Client: My target is a HicB family protein from Desulfosarcina: MKYRAVVKKKEGWWIGWLIDLPGVNAQERTKSELLESLRIGAQEMLATEIDFEPEACMTTINVPDPEWASIQ

The starting minibinder is: MSEEVKELIKKFGEKVEEMFDDLKEKVKEKGGDLLDYVDLVKKRFERNFGIRIAKIVARGEPDLEQAVKIQIEVTLESIMHFIKIILARISQ

Here is the predicted structure of the unmutated complex.
């Protein structure tokens, strides 16, 4: 599954966060390291929440691609 | 870790509590399922921040205060985006 990220460079750092998985963000010295940290953070966050939510039910929804700006 | 960095983290934590308390108040009227999700996401942000701070400290950044301020900023930006999404959802 692909997650959308916002990334930018600020004061010698590459920073960013995942739009599609709230709670995952990172700060790294290079863009490549940033993207890897976001990927790892997403994996850990999803695995942890599923394992520690005994009252939660896993369900699926169809979430279409965000087309509000790009139906072209 | 310096007292100034510890104070930055403390003030950040207080701000996060305030932002999520305000959001929870607004979503409470929309149902418990949404409230539970907001609380889940708050815990995600808190866990992520702890991991990122621990990494910054372990790497021995020469300007720890600047690195921590940047981490606070990206966390707040992502929280504000989440809040915007939730508020848009409950206004429909």
């Amino acid at each position: 599954m692909k997650y959308r990220a916002v990334v930018k460079k600020k004061e010698g750092w590459w920073i960013g966060w995942l739009i599609d998985l709230p709670g995952v963000n990172a700060q790294e010295r290079t863009k490549s390291e940033l993207l890897e940290s976001l990927r790892i953070g997403a994996q850990e966050m999803l695995a942890t929440e599923i394992d520690f939510e005994p009252e939660a039910c896993m369900t699926t929804i169809n979430v279409p691609d965000p087309e509000w700006a790009s139906i072209q | 870790m310096s007292e100034e960095v510890k104070e930055l983290i403390k003030k950040f934590g207080e701000k996060v509590e305030e932002m999520f308390d305000d959001l929870k108040e607004k979503v409470k009227e929309k149902g418990g399922d949404l409230l539970d999700y907001v609380d889940l996401v708050k815990k995600r942000f808190e866990r992520n921040f702890g991991i990122r701070i621990a990494k910054i400290v372990a790497r021995g950044e020469p300007d720890l205060e600047q690195a921590v301020k940047i981490q606070i900023e990206v966390t707040l930006e992502s929280i504000m985006h989440f809040i915007k999404i939730i508020l848009a959802r409950i206004s429909q």

How does it sit?

Consultant: Every structure and effect here is predicted, with no binding measurements behind it. Binder helix 2 follows target Pro22 through Glu28, while helix 3 covers target Trp13, Ile15 and Trp17 and pairs glutamates with Lys8 and Lys10. This design is the parent sequence until a variant improves on it.

Client: What about binder glutamate 77 to valine and phenylalanine 82 to histidine? The originals meet target Lys8 and Pro22, respectively.

Consultant: Computed binding holds about level, so the parent stays. Val77 trades its salt bridge for contact with target Trp17, and His82 hydrogen-bonds to the target's Leu18 backbone. Gains and losses may cancel.

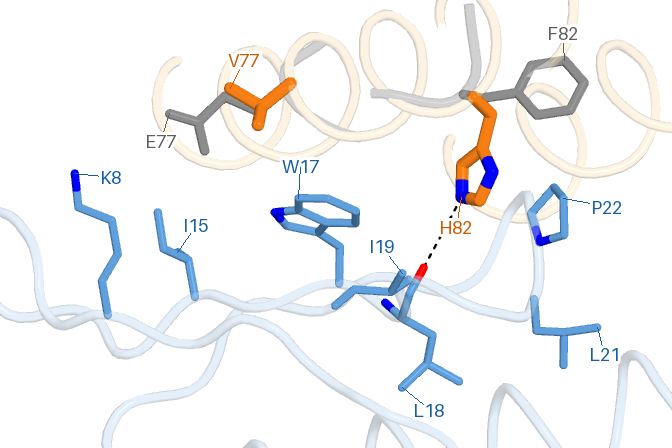
Glutamate 77 to valine and phenylalanine 82 to histidine (old gray, new orange), with target Trp17, Leu18 and Pro22 (blue). Throughout, dashed lines are the polar contacts of just the one model drawn; the description keeps to bonds found in a majority of the models.

Client: And valine 41 to phenylalanine, arginine 59 to leucine and glutamate 61 to leucine? Val41 touches target Pro22; the others pair with target Glu28 and Arg29.

Consultant: A predicted loss. Phe41 keeps the Pro22 contact and Leu61 still meets target Trp13, but leucines cannot form those two salt bridges, which probably matters.

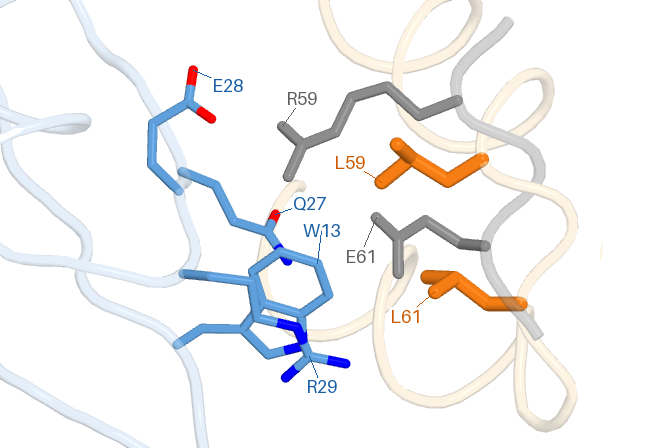
Arginine 59 and glutamate 61 to leucine, with target Trp13, Glu28 and Arg29.

Client: Glutamate 61 to aspartate, with glutamate 73 to arginine? These glutamates pair with target Arg29 and Lys10.

Consultant: Computed binding goes down. The shorter Asp61 loses its bridge, while Arg73 reaches target Glu11 but puts positive charge beside Lys10. Either could be responsible.

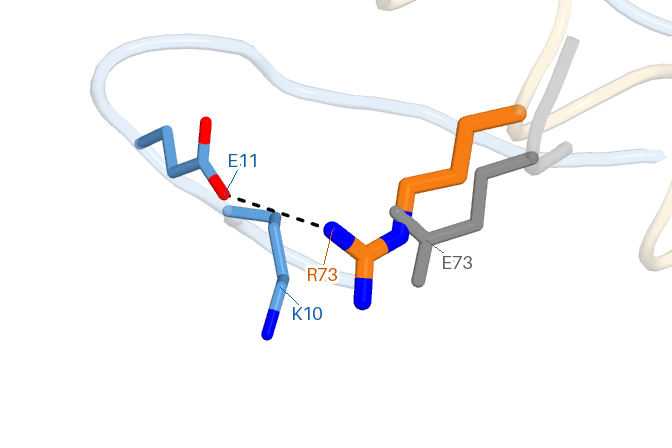
Glutamate 73 to arginine, with target Lys10 and Glu11.

Client: Aspartate 33 to glutamate, phenylalanine 45 to histidine and arginine 52 to glutamine? Asp33 has no lasting partner, Phe45 covers target Pro22 and Gly23, and Arg52 contacts target Ala26 through Glu28.

Consultant: A predicted gain, and all three enter the parent sequence. His45 and Gln52 hydrogen-bond to the target backbone at Gly23 and Asn25. Satisfying that backbone may outweigh Arg52's lost salt bridge, though no single change can be credited.

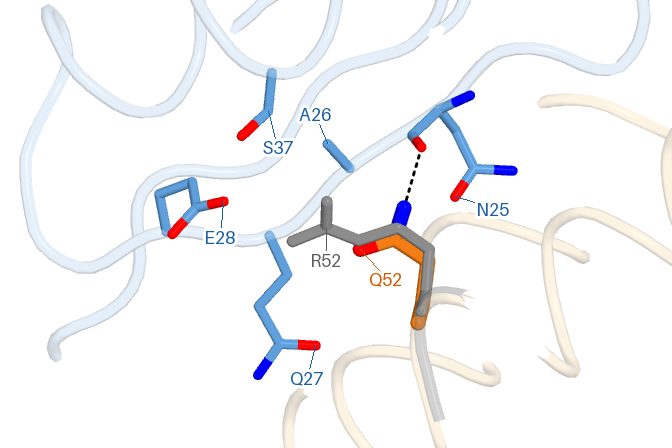
Arginine 52 to glutamine, with target Asn25, Ala26 and Glu28.

Client: Alanine 67 to glycine and glutamate 73 to alanine? Ala67 rests against target Trp13, and Glu73 pairs with target Lys10.

Consultant: This is expected to be a weaker binder. Both interactions disappear, and flexible glycine may also loosen the helix.

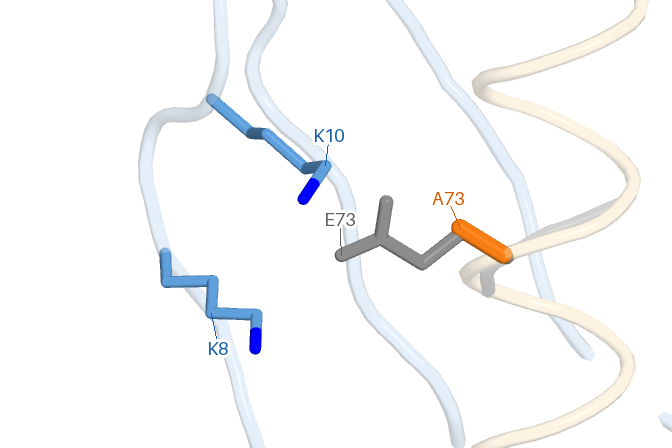
Glutamate 73 to alanine, with target Lys8 and Lys10.

Client: What of alanine 67 to arginine, isoleucine 70 to tryptophan and glutamate 73 to aspartate? Between those same two positions, Ile70 touches target Lys10, Glu11, Trp13 and Gln27.

Consultant: Computed binding falls. Arg67 adds a hydrogen bond to Gln27 and Trp70 reaches target Ile15, but Asp73 only grazes Lys10, and binder Arg44 loses its bridge to target Glu49. The bulk may shift the binder.

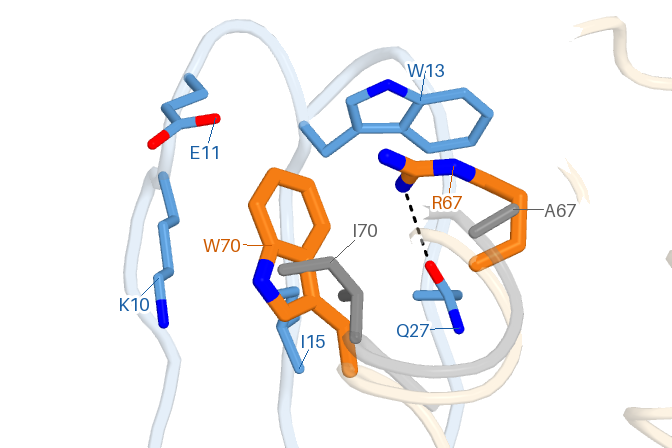
Alanine 67 to arginine and isoleucine 70 to tryptophan, with target Trp13, Ile15 and Gln27.

Client: Arginine 44 to tyrosine and lysine 55 to glutamate? Arg44 holds target Pro22, Met45 and Glu49; Lys55 pairs with target Glu28.

Consultant: A large predicted loss, with no reliable placement on the target. Removing two positive partners of target glutamates, and making one repulsive, is a plausible cause.

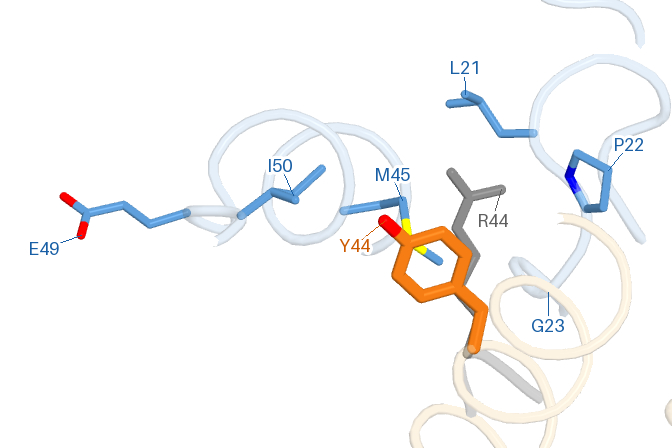
Arginine 44 to tyrosine, with target Pro22, Met45 and Glu49.

Client: Isoleucine 70 to lysine and glutamate 77 to glutamine? Ile70 lies against target Trp13 and Lys10, and Glu77 bridges to target Lys8.

Consultant: Computed binding drops sharply, and the binding geometry becomes uncertain. The variant probably suffers from placing positive charge near the target's lysines while withdrawing a negative one.

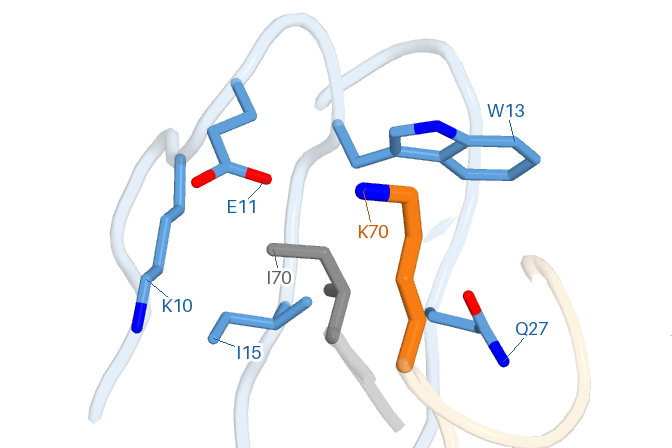
Isoleucine 70 to lysine, with target Lys10, Glu11 and Trp13.

Client: Glutamate 77 to tyrosine and serine 78 to tryptophan? Their current partners are target Lys8 and Trp17.

Consultant: This is expected to be a much weaker binder. Both rings touch Trp17, and Trp78 spreads to target Pro22, Gly23 and Asn25. The Lys8 bridge goes, and binder Arg44 and His45 lose contacts, suggesting that helix 2 is crowded.

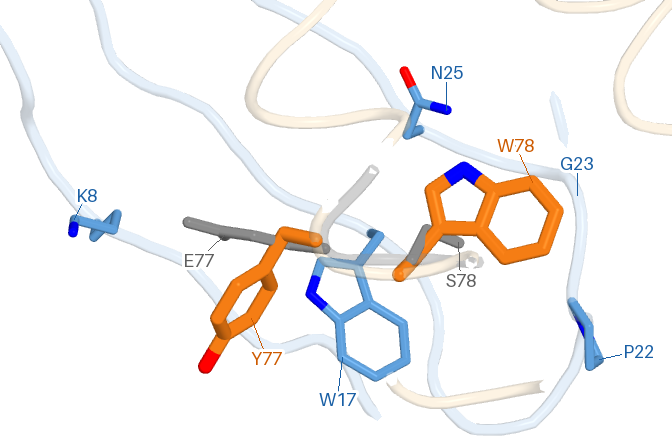
Glutamate 77 to tyrosine and serine 78 to tryptophan, with target Lys8, Trp17 and Pro22.

Client: Alanine 67 to glycine with serine 78 to asparagine? The originals lean on target Trp13 and Trp17.

Consultant: A predicted loss. Asn78 adds a hydrogen bond to target Asn25, but binder His45 loses its backbone bond. Gly67 again gives up Trp13, so alanine's methyl group may matter.

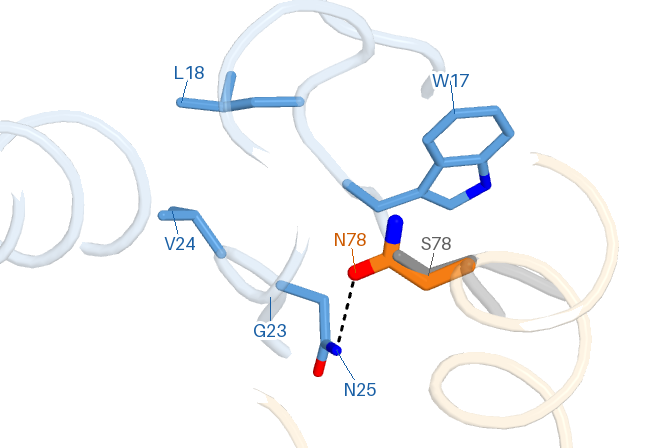
Serine 78 to asparagine, with target Trp17 and Asn25.

Client: Glutamine 66 to histidine and valine 74 to asparagine? Gln66 hydrogen-bonds to target Glu11 and Trp13; Val74 covers target Ile15 through Trp17, and Asn25.

Consultant: Computed binding goes up, and both carry forward. His66 keeps a bond to Glu11, while Asn74 bonds to target Asn25 and the backbone of Gly16 and Ala26. An amide likely suits these polar strand groups, which valine can only cover, although His66 may contribute.

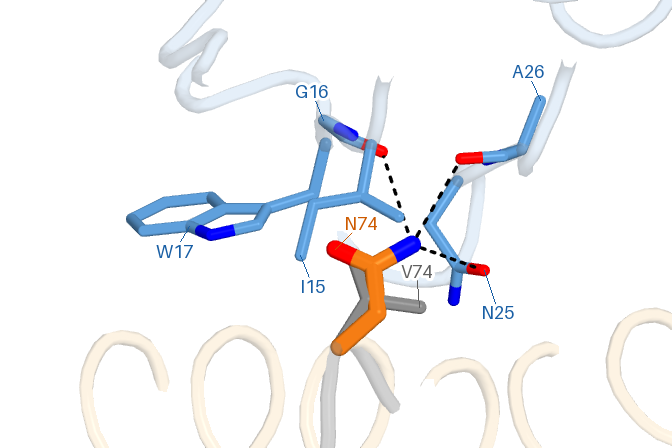
Valine 74 to asparagine, with target Gly16, Asn25 and Ala26.

Client: Arginine 44 to valine and asparagine 74 to tyrosine? Arg44 bridges to target Glu49, and Asn74 makes those strand bonds.

Consultant: The predicted loss is large, and no dependable complex emerges. Valine cannot form the bridge, and tyrosine is probably too big for the amide's site.

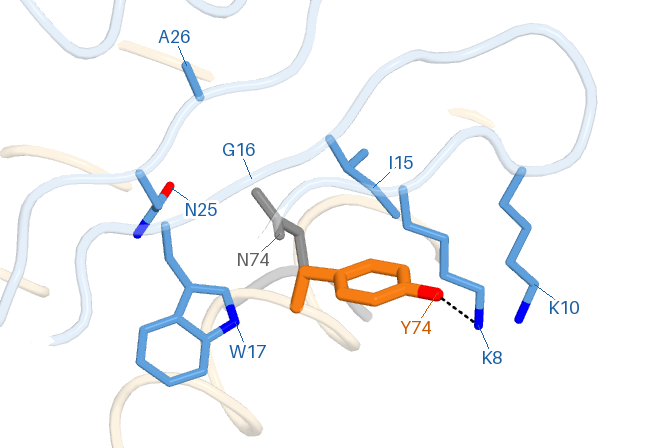
Asparagine 74 to tyrosine, with target Ile15, Gly16 and Asn25.

Client: Alanine 67 to serine and asparagine 74 to tryptophan? Ala67 meets target Trp13, and Asn74 bonds to target Gly16, Asn25 and Ala26.

Consultant: Computed binding falls steeply, again without a trustworthy placement. That fits limited room at binder position 74, though neither aromatic change appears alone.

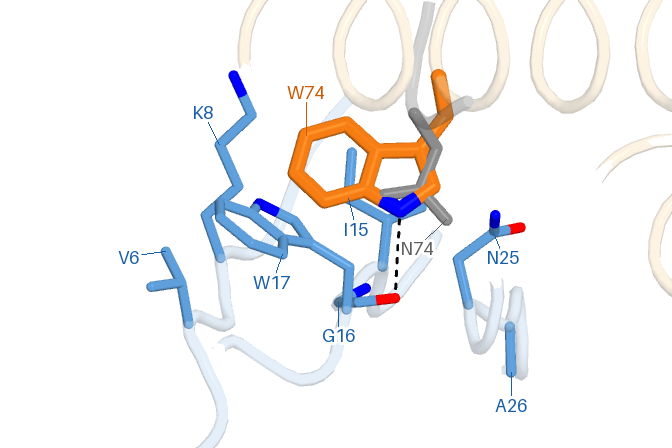
Asparagine 74 to tryptophan, with target Gly16, Trp17 and Asn25.

Client: Arginine 44 to tryptophan, asparagine 48 to serine and histidine 81 to isoleucine? On the target, Arg44 holds Pro22, Met45 and Glu49, Asn48 bonds to Asn25, and His81 touches Trp17 and Ile19.

Consultant: A much weaker binder is expected. Trp44 lies on target Met45 and Thr48 without arginine's polar bonds, Ser48 bonds to target Gly23 instead, and Ile81 keeps only Trp17. Binder Gln52 and Asn74 also lose bonds to Asn25, suggesting that this network matters.

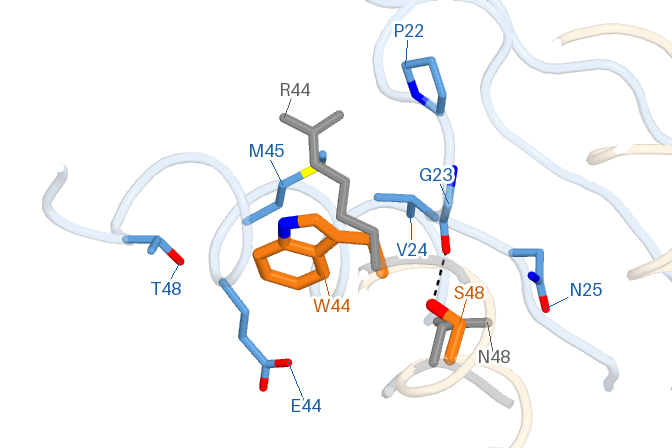
Arginine 44 to tryptophan and asparagine 48 to serine, with target Gly23, Asn25 and Met45.

Client: Isoleucine 56 to leucine and arginine 89 to glutamate? Ile56 just brushes target Gln27, and Arg89 makes no persistent contact.

Consultant: A predicted gain, so both join the parent sequence. Leu56 reaches target Trp13, perhaps because its branching fits better. Glu89 has no stable partner, so contacts cannot explain any share it has.

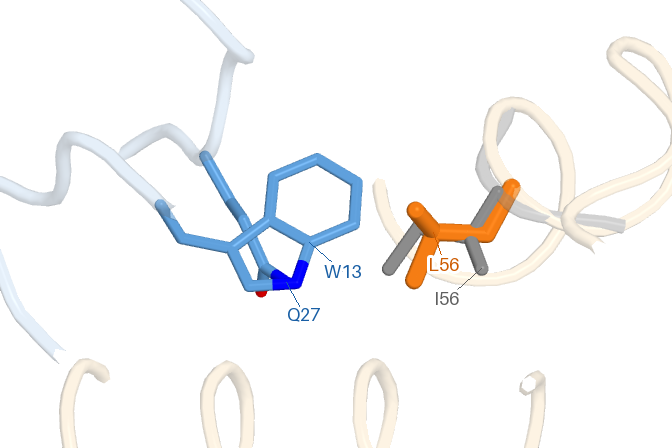
Isoleucine 56 to leucine, with target Trp13 and Gln27.

Client: Glutamine 71 to asparagine and glutamate 73 to aspartate? Gln71 contacts target Asn25 and Gln27, while Glu73 pairs with target Lys10.

Consultant: Computed binding is essentially unchanged, and the parent stays. Asp73 keeps the bridge, and Asn71 swaps its Asn25 bond for one to Gln27. Nearby hydrogen bonds rearrange, apparently evening out.

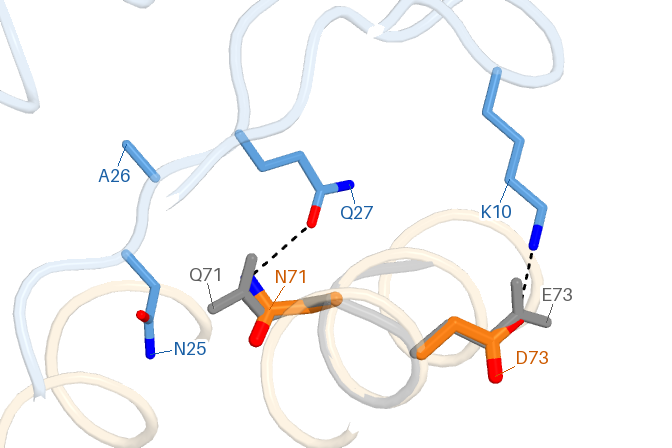
Glutamine 71 to asparagine and glutamate 73 to aspartate, with target Lys10, Asn25 and Gln27.

Client: Which design comes out best?

Consultant: The current parent, expected to be a far stronger binder than the start, with a confidently modelled interface: MSEEVKELIKKFGEKVEEMFDDLKEKVKEKGGELLDYVDLVKKRHERNFGIQIAKLVARGEPDLEHAVKIQIENTLESIMHFIKIILAEISQ

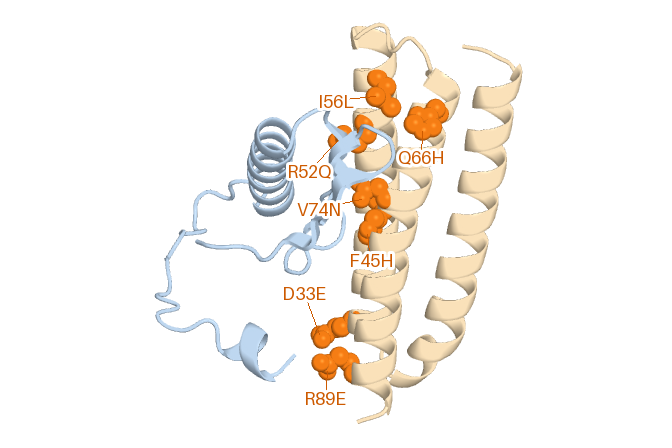
The final complex, target pale blue and binder pale orange, with changed side chains as orange spheres.

Client: So what does this target want?

Consultant: The predictions favor modestly sized hydrogen-bonding side chains, binder His45, Asn48, Gln52 and Asn74, along the target backbone at Gly16, Gly23, Asn25 and Ala26. Around target Trp13, they favor aliphatic packing from binder Leu56, Ala67 and Ile70. Complementary charges complete the interface: binder Arg44 for target Glu49, binder Lys55 and Arg59 for target Glu28, and binder Glu61 and Glu73 for target Arg29 and Lys10.

Because the changes come in groups, the cautions are inferences. In the binder, avoid replacing Arg44, putting large rings at 74 or 78, using glycine at 67, or adding positive charge at 70 or 73.